# Side-chain substitutions in a minibinder against a Xanthomonadaceae STAS domain-containing protein

Target sequence, possibly a single domain of the protein: MTATCTRQDDTLTFSGTLDRAAVAGLWTQLQKSVAGVRRFDLSAVDGVDSAGLALLAEIAALAGGPVSVQGHPAGLDELRTAYRLQDDLSFAA

Starting binder, 64 residues: MDEVKDAISETIWRQFESIFESSGIDLDELEEFVEENKDKPNFEERLLRFLFRILIEYEEEQNQ

Co-folded model of the target and the binder:
């Protein structure tokens, strides 16, 4: 399952499985293209593990502002709680 | 390893174990990280950032 990301306006739309195999390619694609991003659309994502979450959190931090997250891919809510992440993938305090 | 399991949740431990094993990353890296960081503020943030960085670093090493 190949993970993909496309950008339209201020939204990054992800698909596939956000896991260890997806991280390096997506990071290479996205690390210079996050200015103005305010939304992650994960509605087409079928799962997230800690590696995928780490990528999403890093992209959100690079964007420099709050990021709204659409969708509830398998694993996201449990892992967000375990790492004490806010809904916008920022860390409290 | 007991110290690692005391410092992080079972959910996170299982994920690190699985990811490190499939990536060829030595779990000693996690032990060293936990020992260095377990008493510092924002441990969960440091842990998640560590995971991201070690994955990127190992990917670069595999592309020699």
């Amino acid at each position: 399952m190949t993970a993909t990301c496309t950008r339209q306006d201020d939204t990054l739309t992800f698909s596939g499985t956000l896991d260890r195999a997806a991280v390096a390619g997506l990071w290479t694609q996205l690390q210079k293209s996050v200015a103005g991003v305010r939304r992650f659309d994960l509605s087409a994502v079928d799962g997230v593990d800690s590696a995928g979450l780490a990528l999403l959190a890093e992209i959100a931090a690079l964007a420099g502002g709050p990021v709204s997250v659409q969708g509830h891919p398998a694993g996201l809510d449990e892992l967000r709680t375990a790492y004490r992440l806010q809904d916008d993938l920022s860390f409290a305090a | 390893m007991d110290e690692v399991k005391d410092a992080i949740s079972e959910t996170i431990w299982r994920q690190f174990e699985s990811i490190f094993e499939s990536s060829g990353i030595d779990l000693d890296e996690l032990e060293e990280f936990v020992e260095e960081n377990k008493d510092k503020p924002n441990f969960e943030e440091r842990l998640l950032r560590f995971l991201f960085r070690i994955l990127i670093e190992y990917e670069e090493e595999q592309n020699q």

The site on the STAS domain-containing protein was largely helical. Target Ser50, Ala51, Leu53 and Ala54 formed its centre, with target Arg20, Ala24, Trp27 and Glu58 on one flank and target Glu78, Leu79, Ala82, Tyr83, Arg84 and Phe91 on the other. The binder met this surface with helices 2 and 4. All structures and binding effects were computed, and none was measured.

Each design was made from and compared with the template, the best design up to that point, initially the starting binder. Target residues are identified as such, and all others belong to the binder.

## Helix 2 along the site

Design 1 combined Thr11Ile, Ile12Arg and Phe16Trp, which may render the binder less potent than the template. Isoleucine lacks the hydroxyl of Thr11, and the hydrogen bond to target Glu78 disappeared. Arg12 still lay against target Ala82 and Tyr83, and Trp16 hydrogen-bonded to that tyrosine. Centrally, Ile19 left target Ala51 and Leu48 left target Leu53, and these losses together may have outweighed the new bond.

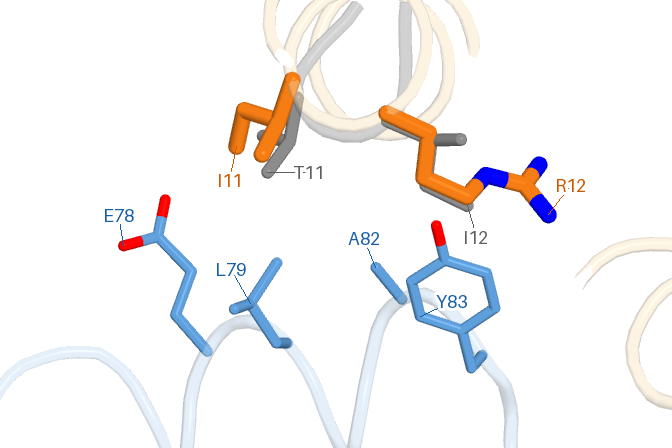
Ile12Arg and Thr11Ile, with old side chains in gray, new ones in orange, and target Glu78, Leu79, Ala82 and Tyr83 in blue. Dashes in these pictures mark polar contacts in a single prediction; the discussion ignores those that don't recur across predictions.

Design 2 carried Ile12Val, Phe16Gln, Arg53Lys and Glu59Asp, and its interaction was predicted to keep roughly the template's strength. The smaller Val12 still reached target Ala82 and Tyr83, and Gln16 turned a glancing contact with that tyrosine into a hydrogen bond. This possibly offset the lost salt bridge from position 59 to target Arg20. Position 53 stayed off the interface.

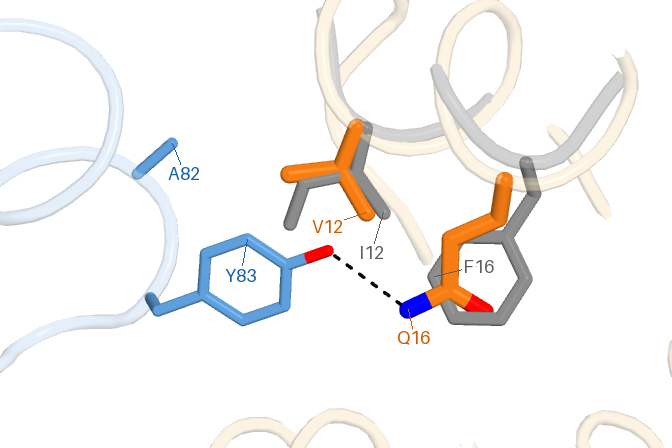
Ile12Val and Phe16Gln beside target Ala82 and Tyr83.

In design 3, with Ile19Leu, Leu47Val and Arg49Glu, the binder's predicted hold was far weaker. In the template, Ile19 contacted target Arg20, Ser50 and Ala51, Leu47 met target Tyr83, and Arg49 paired with target Glu58. The variant could not be placed reliably, so altered packing and repulsion between Glu49 and target Glu58 remained conjectures.

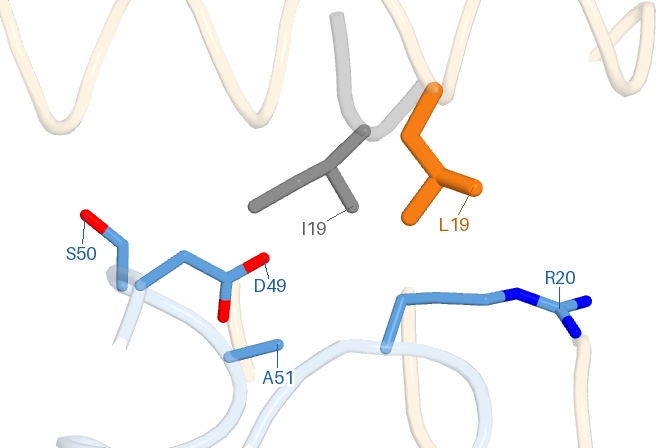
Ile19Leu laid onto the template's pose, with target Arg20, Asp49, Ser50 and Ala51.

## Helix 4 between target Trp27 and Tyr83

Design 4 introduced Glu44Trp, Phe52Tyr and Glu59Asp, which may leave the binder about as potent as the template. Trp44 rested on target Arg84 without the former salt bridge, suggesting that this charge pair was dispensable. The more polar Tyr52 kept target Trp27, Ala54 and Glu58 but lost target Val23 and Leu55. Here Asp59 preserved the salt bridge to target Arg20.

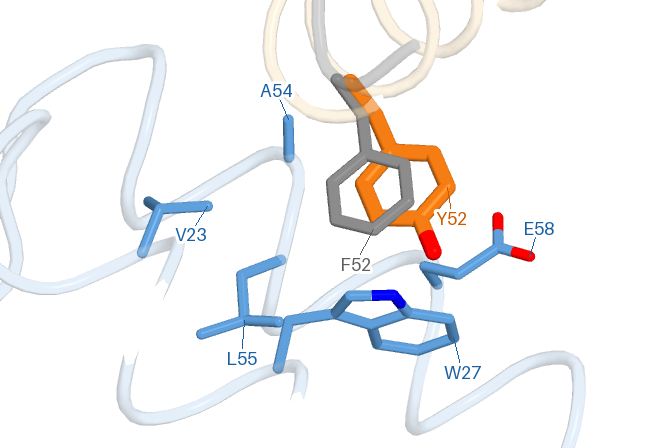
Phe52Tyr among target Val23, Trp27, Ala54, Leu55 and Glu58.

Design 5 carried Ile12Tyr, Leu47Tyr, Leu48Gly and Glu59Arg, and its modelled interaction lost much of the template's strength. No dependable binding arrangement emerged. Glycine removed the side chain that had spanned target Leu53, Ala54, Tyr83 and Phe91. The two tyrosines may also have crowded target Tyr83, and Arg59 replaced the acidic partner of target Arg20 with a like charge.

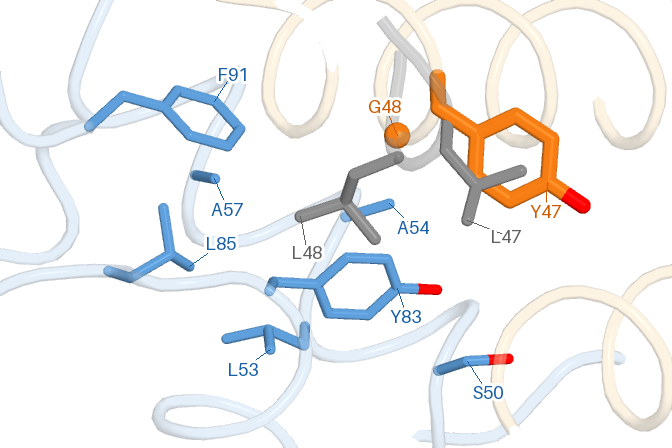
Leu48Gly and Leu47Tyr near target Leu53, Ala54, Tyr83 and Phe91.

In design 6, with Glu17Val, Glu44His and Phe52Leu, the binder's computed hold was stronger. His44 kept contact with target Tyr83 and Arg84 but lacked the salt bridge. Leu52 covered less than phenylalanine had, retaining target Trp27 and Glu58, while position 17 remained out of contact. Elsewhere, Ser22 gained a hydrogen bond to target Arg20, Leu51 reached target Ala51, and Ile56 reached target Ala24. The smaller residue at 52 may have let the helices settle closer, although no substitution was tested alone. All three were carried forward in the new template.

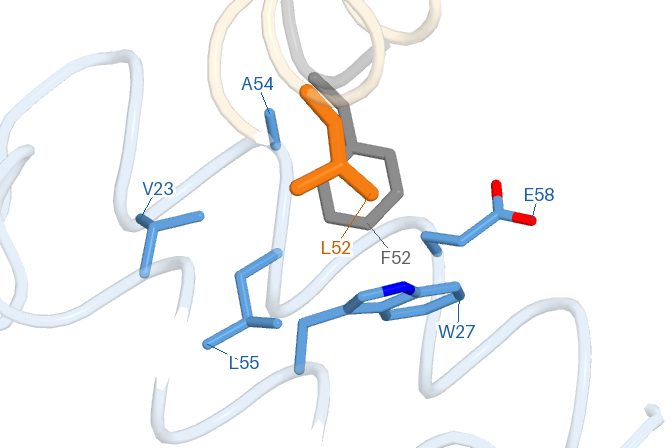
Phe52Leu among target Val23, Trp27, Ala54, Leu55 and Glu58.

Design 7 added Phe16Leu, Glu45Gln, Leu48Gly and Ile56Lys, which may render the binder far less potent than the template. Gly48 only grazed target Ala54, and Lys56 gave up the packing of isoleucine against target Ala24 and Trp27. Gln45 retained target Phe91, and position 16 stayed marginal. Ile19 also withdrew from target Ser50 and Ala51. Lost nonpolar packing was a likely cause, perhaps compounded by the tendency of glycine to destabilize helices.

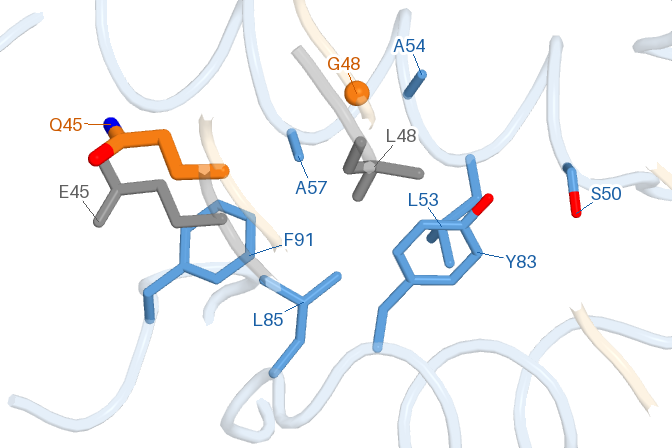
Leu48Gly and Glu45Gln near target Leu53, Ala54, Tyr83 and Phe91.

Design 8 carried Met1Ser, Phe16Leu, Ser22Gln and His44Phe, and its interaction was predicted to gain strength over the template. The longer Gln22 kept the hydrogen bond to target Arg20 and also lay against that residue. Phe44 met target Tyr83 and Arg84 as histidine had, but with a more hydrophobic ring, suited to aromatic and arginine neighbours. Either change could have helped, as could a new contact between Leu51 and target Ala54. Positions 1 and 16 made little or no contact. This design, with all four substitutions, became the template.

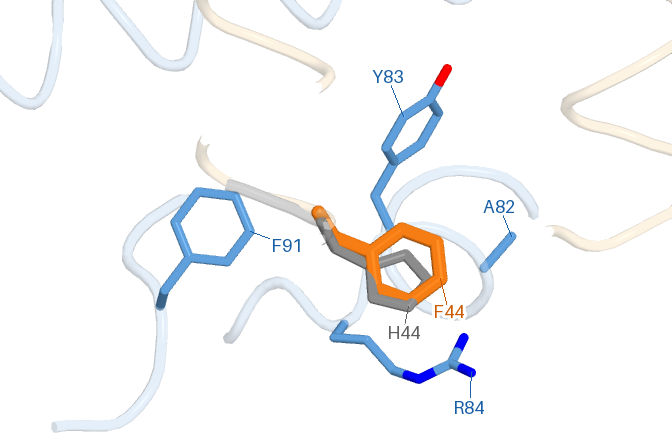
His44Phe beside target Ala82, Tyr83, Arg84 and Phe91.

In design 9, with Ile19Val, Phe44Tyr, Glu45Asp and Leu55Val, the binder's expected hold was much weaker. Tyr44 added a hydrogen bond to target Arg84 and joined Asp45 against target Phe91. However, Val19 no longer reached target Ser50 or Ala51, Val55 shifted from target Ala51 to target Arg20 and Val23, and Gln22 lost target Arg20. Gains at the edge apparently could not compensate for shorter side chains over the centre.

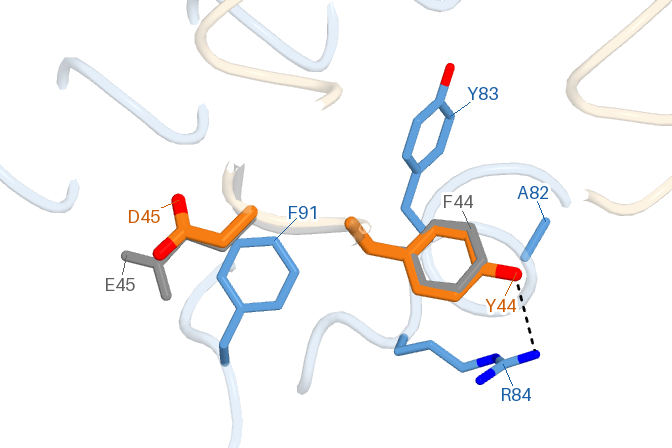
Phe44Tyr and Glu45Asp beside target Tyr83, Arg84 and Phe91.

## The centre around target Ser50 and Ala54

Design 10 combined Gln15Glu, Glu45Lys and Tyr58Asn, which may leave potency close to the template's. Glu15, similar in shape to glutamine, preserved the hydrogen bonding to target Ser50, including its backbone. Lys45 still met target Phe91 despite the charge reversal, suggesting a contact made through the side chain's carbon stem. Position 58 engaged the target neither before nor after.

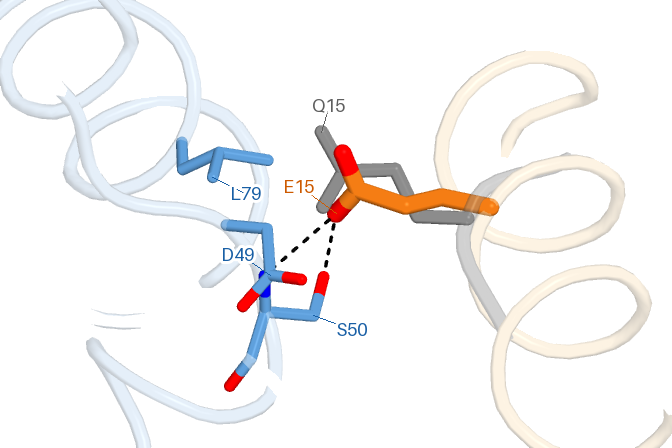
Gln15Glu with target Asp49, Ser50 and Leu79.

Design 11 carried Thr11Leu, Gln15Glu and Phe44His, and its computed interaction approximately matched the template's in strength. Leu11 settled against target Glu78 and Leu79, which threonine had only brushed. Glu15 again bonded to target Ser50, and His44 retained target Tyr83 and Arg84. Either the added packing mattered little or another substitution cancelled it.

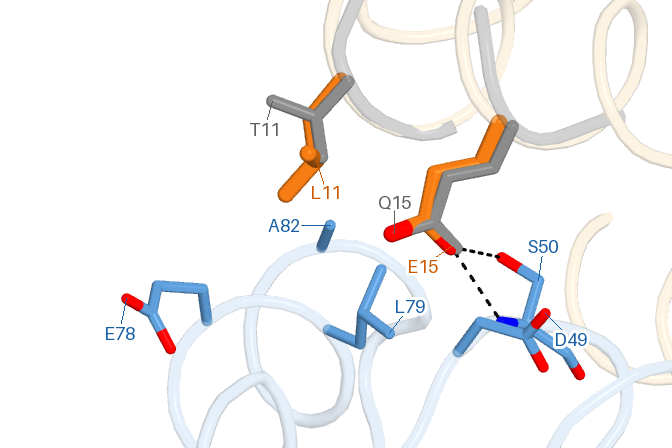
Gln15Glu and Thr11Leu with target Asp49, Ser50, Glu78 and Leu79.

In design 12, with Ile12Phe, Glu45Ile, Leu48Lys and Leu55Phe, the binder's predicted hold was far weaker. Phe12, Ile45 and Phe55 kept their predecessors' partners. Lys48 formed a salt bridge with target Glu58 but abandoned target Leu53 and Tyr83, while Ile19 lost target Ser50 and Ala51. Burying a charge is costly, and the new ion pair probably could not replace the nonpolar fit of leucine.

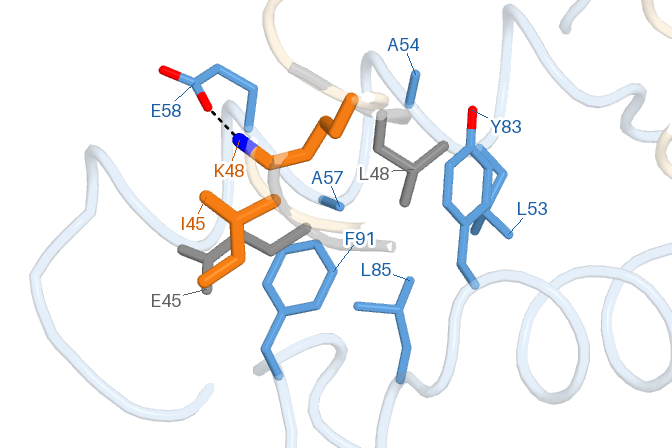
Leu48Lys and Glu45Ile near target Leu53, Ala54, Glu58, Tyr83 and Phe91.

Design 13 introduced Thr11Ala, Gln15Trp, Ile19His and Leu52Ile, which may render the binder much less potent than the template. Trp15 covered target Asp49, Ser50 and Ala51 but made neither of the glutamine's hydrogen bonds. His19 only skimmed target Arg20 and Asp49, Ile52 lost target Trp27 and Glu58, and Ala11 made no lasting contact. The two rings plausibly fitted poorly where helix 2 crossed target Ser50.

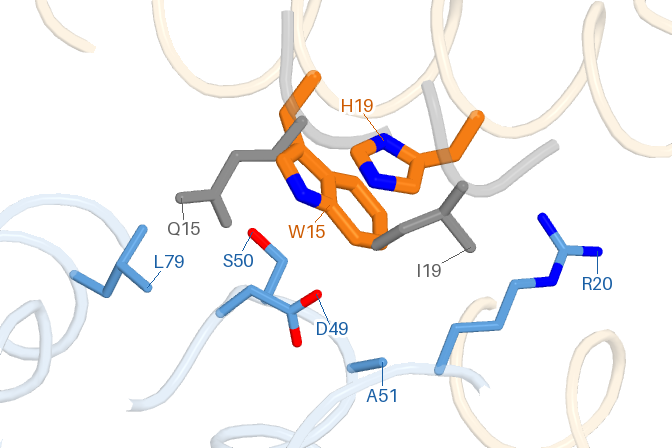
Gln15Trp and Ile19His with target Arg20, Asp49, Ser50 and Ala51.

Design 14 carried Gln15Glu, Glu45Lys and Glu59Asp, and its interaction was predicted to lose strength against the template. All three positions kept their contacts, including Asp59 with target Ala24, so these did not explain the result. Elsewhere, Leu48 lost target Leu53, and target Arg20 exchanged binder Gln22 for binder Ser23 and Leu55. That rearrangement may have mattered, since each substitution had previously appeared in a roughly neutral design.

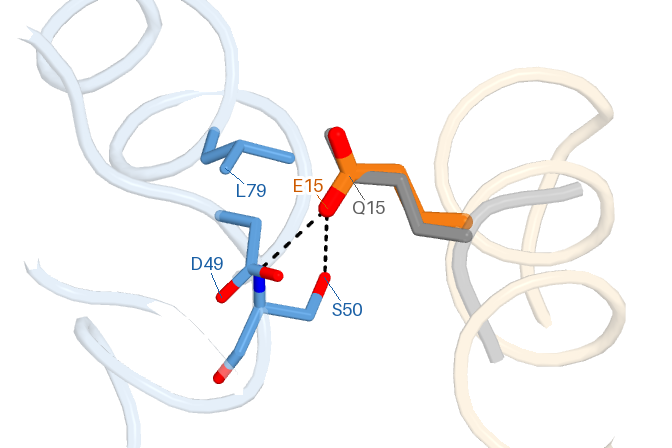
Gln15Glu beside target Asp49, Ser50 and Leu79.

In design 15, with Ile19Lys, Gln22Trp, Phe44Leu and Leu48Asn, the binder's modelled hold was greatly weakened. Lys19 lost target Ser50 and Ala51, Trp22 left target Arg20, and Asn48 lost target Leu53 and Tyr83. Leu44 kept the earlier contacts and added target Phe91. Polar residues at 19 and 48 probably loosened the centre, where Gln15 also lost a hydrogen bond to target Ser50.

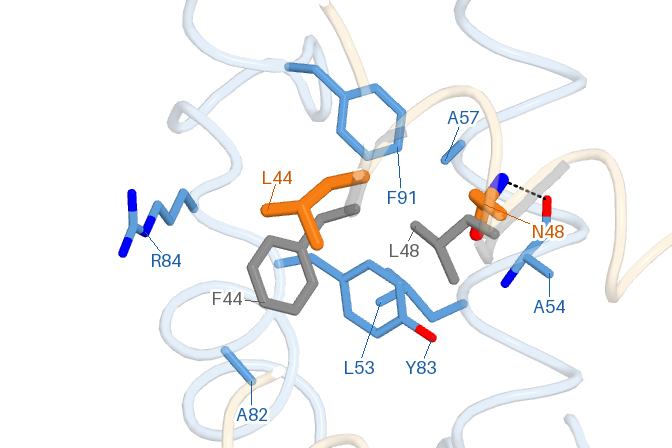
Leu48Asn and Phe44Leu near target Leu53, Ala54, Tyr83, Arg84 and Phe91.

Design 16 combined Thr11Gln, Ile19Ser, Leu48Asp and Ile56Val, which may render the binder far less potent than the template. Its placement was too uncertain to assign contacts. Ser19 and Val56 shortened side chains that had met target Ala51 and Trp27, respectively, and the charge of Asp48 was presumably ill suited to the nonpolar patch around target Leu53 and Phe91.

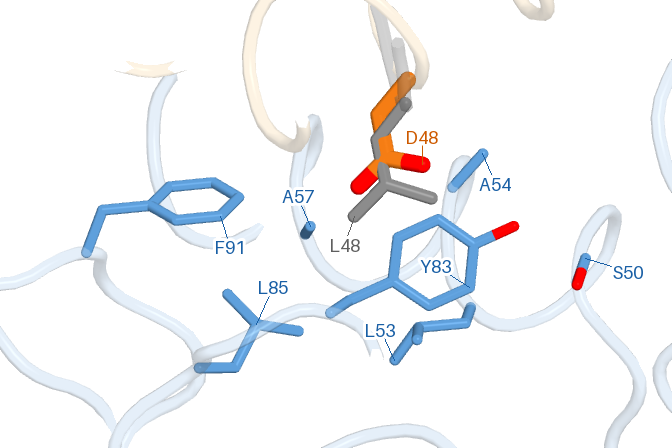
Leu48Asp laid onto the template's pose, with target Leu53, Ala54, Tyr83 and Phe91.

## The interface as a whole

Design 8 was the best overall, with a confidently modelled interface and stronger predicted binding than the starting binder. It differed from the start by Met1Ser, Phe16Leu, Glu17Val, Ser22Gln, Glu44Phe and Phe52Leu.

Final sequence: SDEVKDAISETIWRQLVSIFEQSGIDLDELEEFVEENKDKPNFFERLLRFLLRILIEYEEEQNQ

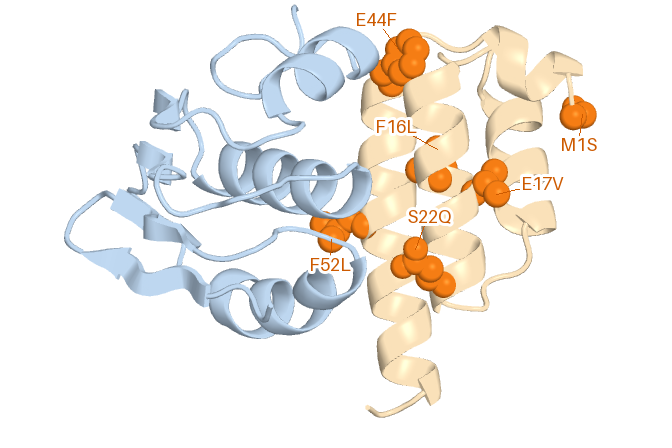
The final complex, with the target in pale blue, the binder in pale orange and side chains that differ from the start as orange spheres.

The predictions favored aliphatic side chains over the centre of the site: Ile19 against target Arg20, Ser50 and Ala51, and Leu48 against target Leu53, Ala54, Tyr83 and Phe91. Every large loss involved replacing at least one of them, although always alongside other substitutions. Position 15 suited glutamine or glutamate, both able to hydrogen-bond to target Ser50.

On the flanks, the favored arrangement placed Ile12, Phe44 and Leu47 around target Tyr83, Leu52 and Ile56 on target Trp27, Gln22 at target Arg20, and Arg49 opposite target Glu58. Positions 44 and 45 appeared comparatively tolerant. The predictions argued against glycine, polar or charged residues at 48, tryptophan at 15, even conservative changes at 19, and any peripheral hydrogen bond or salt bridge gained at the expense of central packing.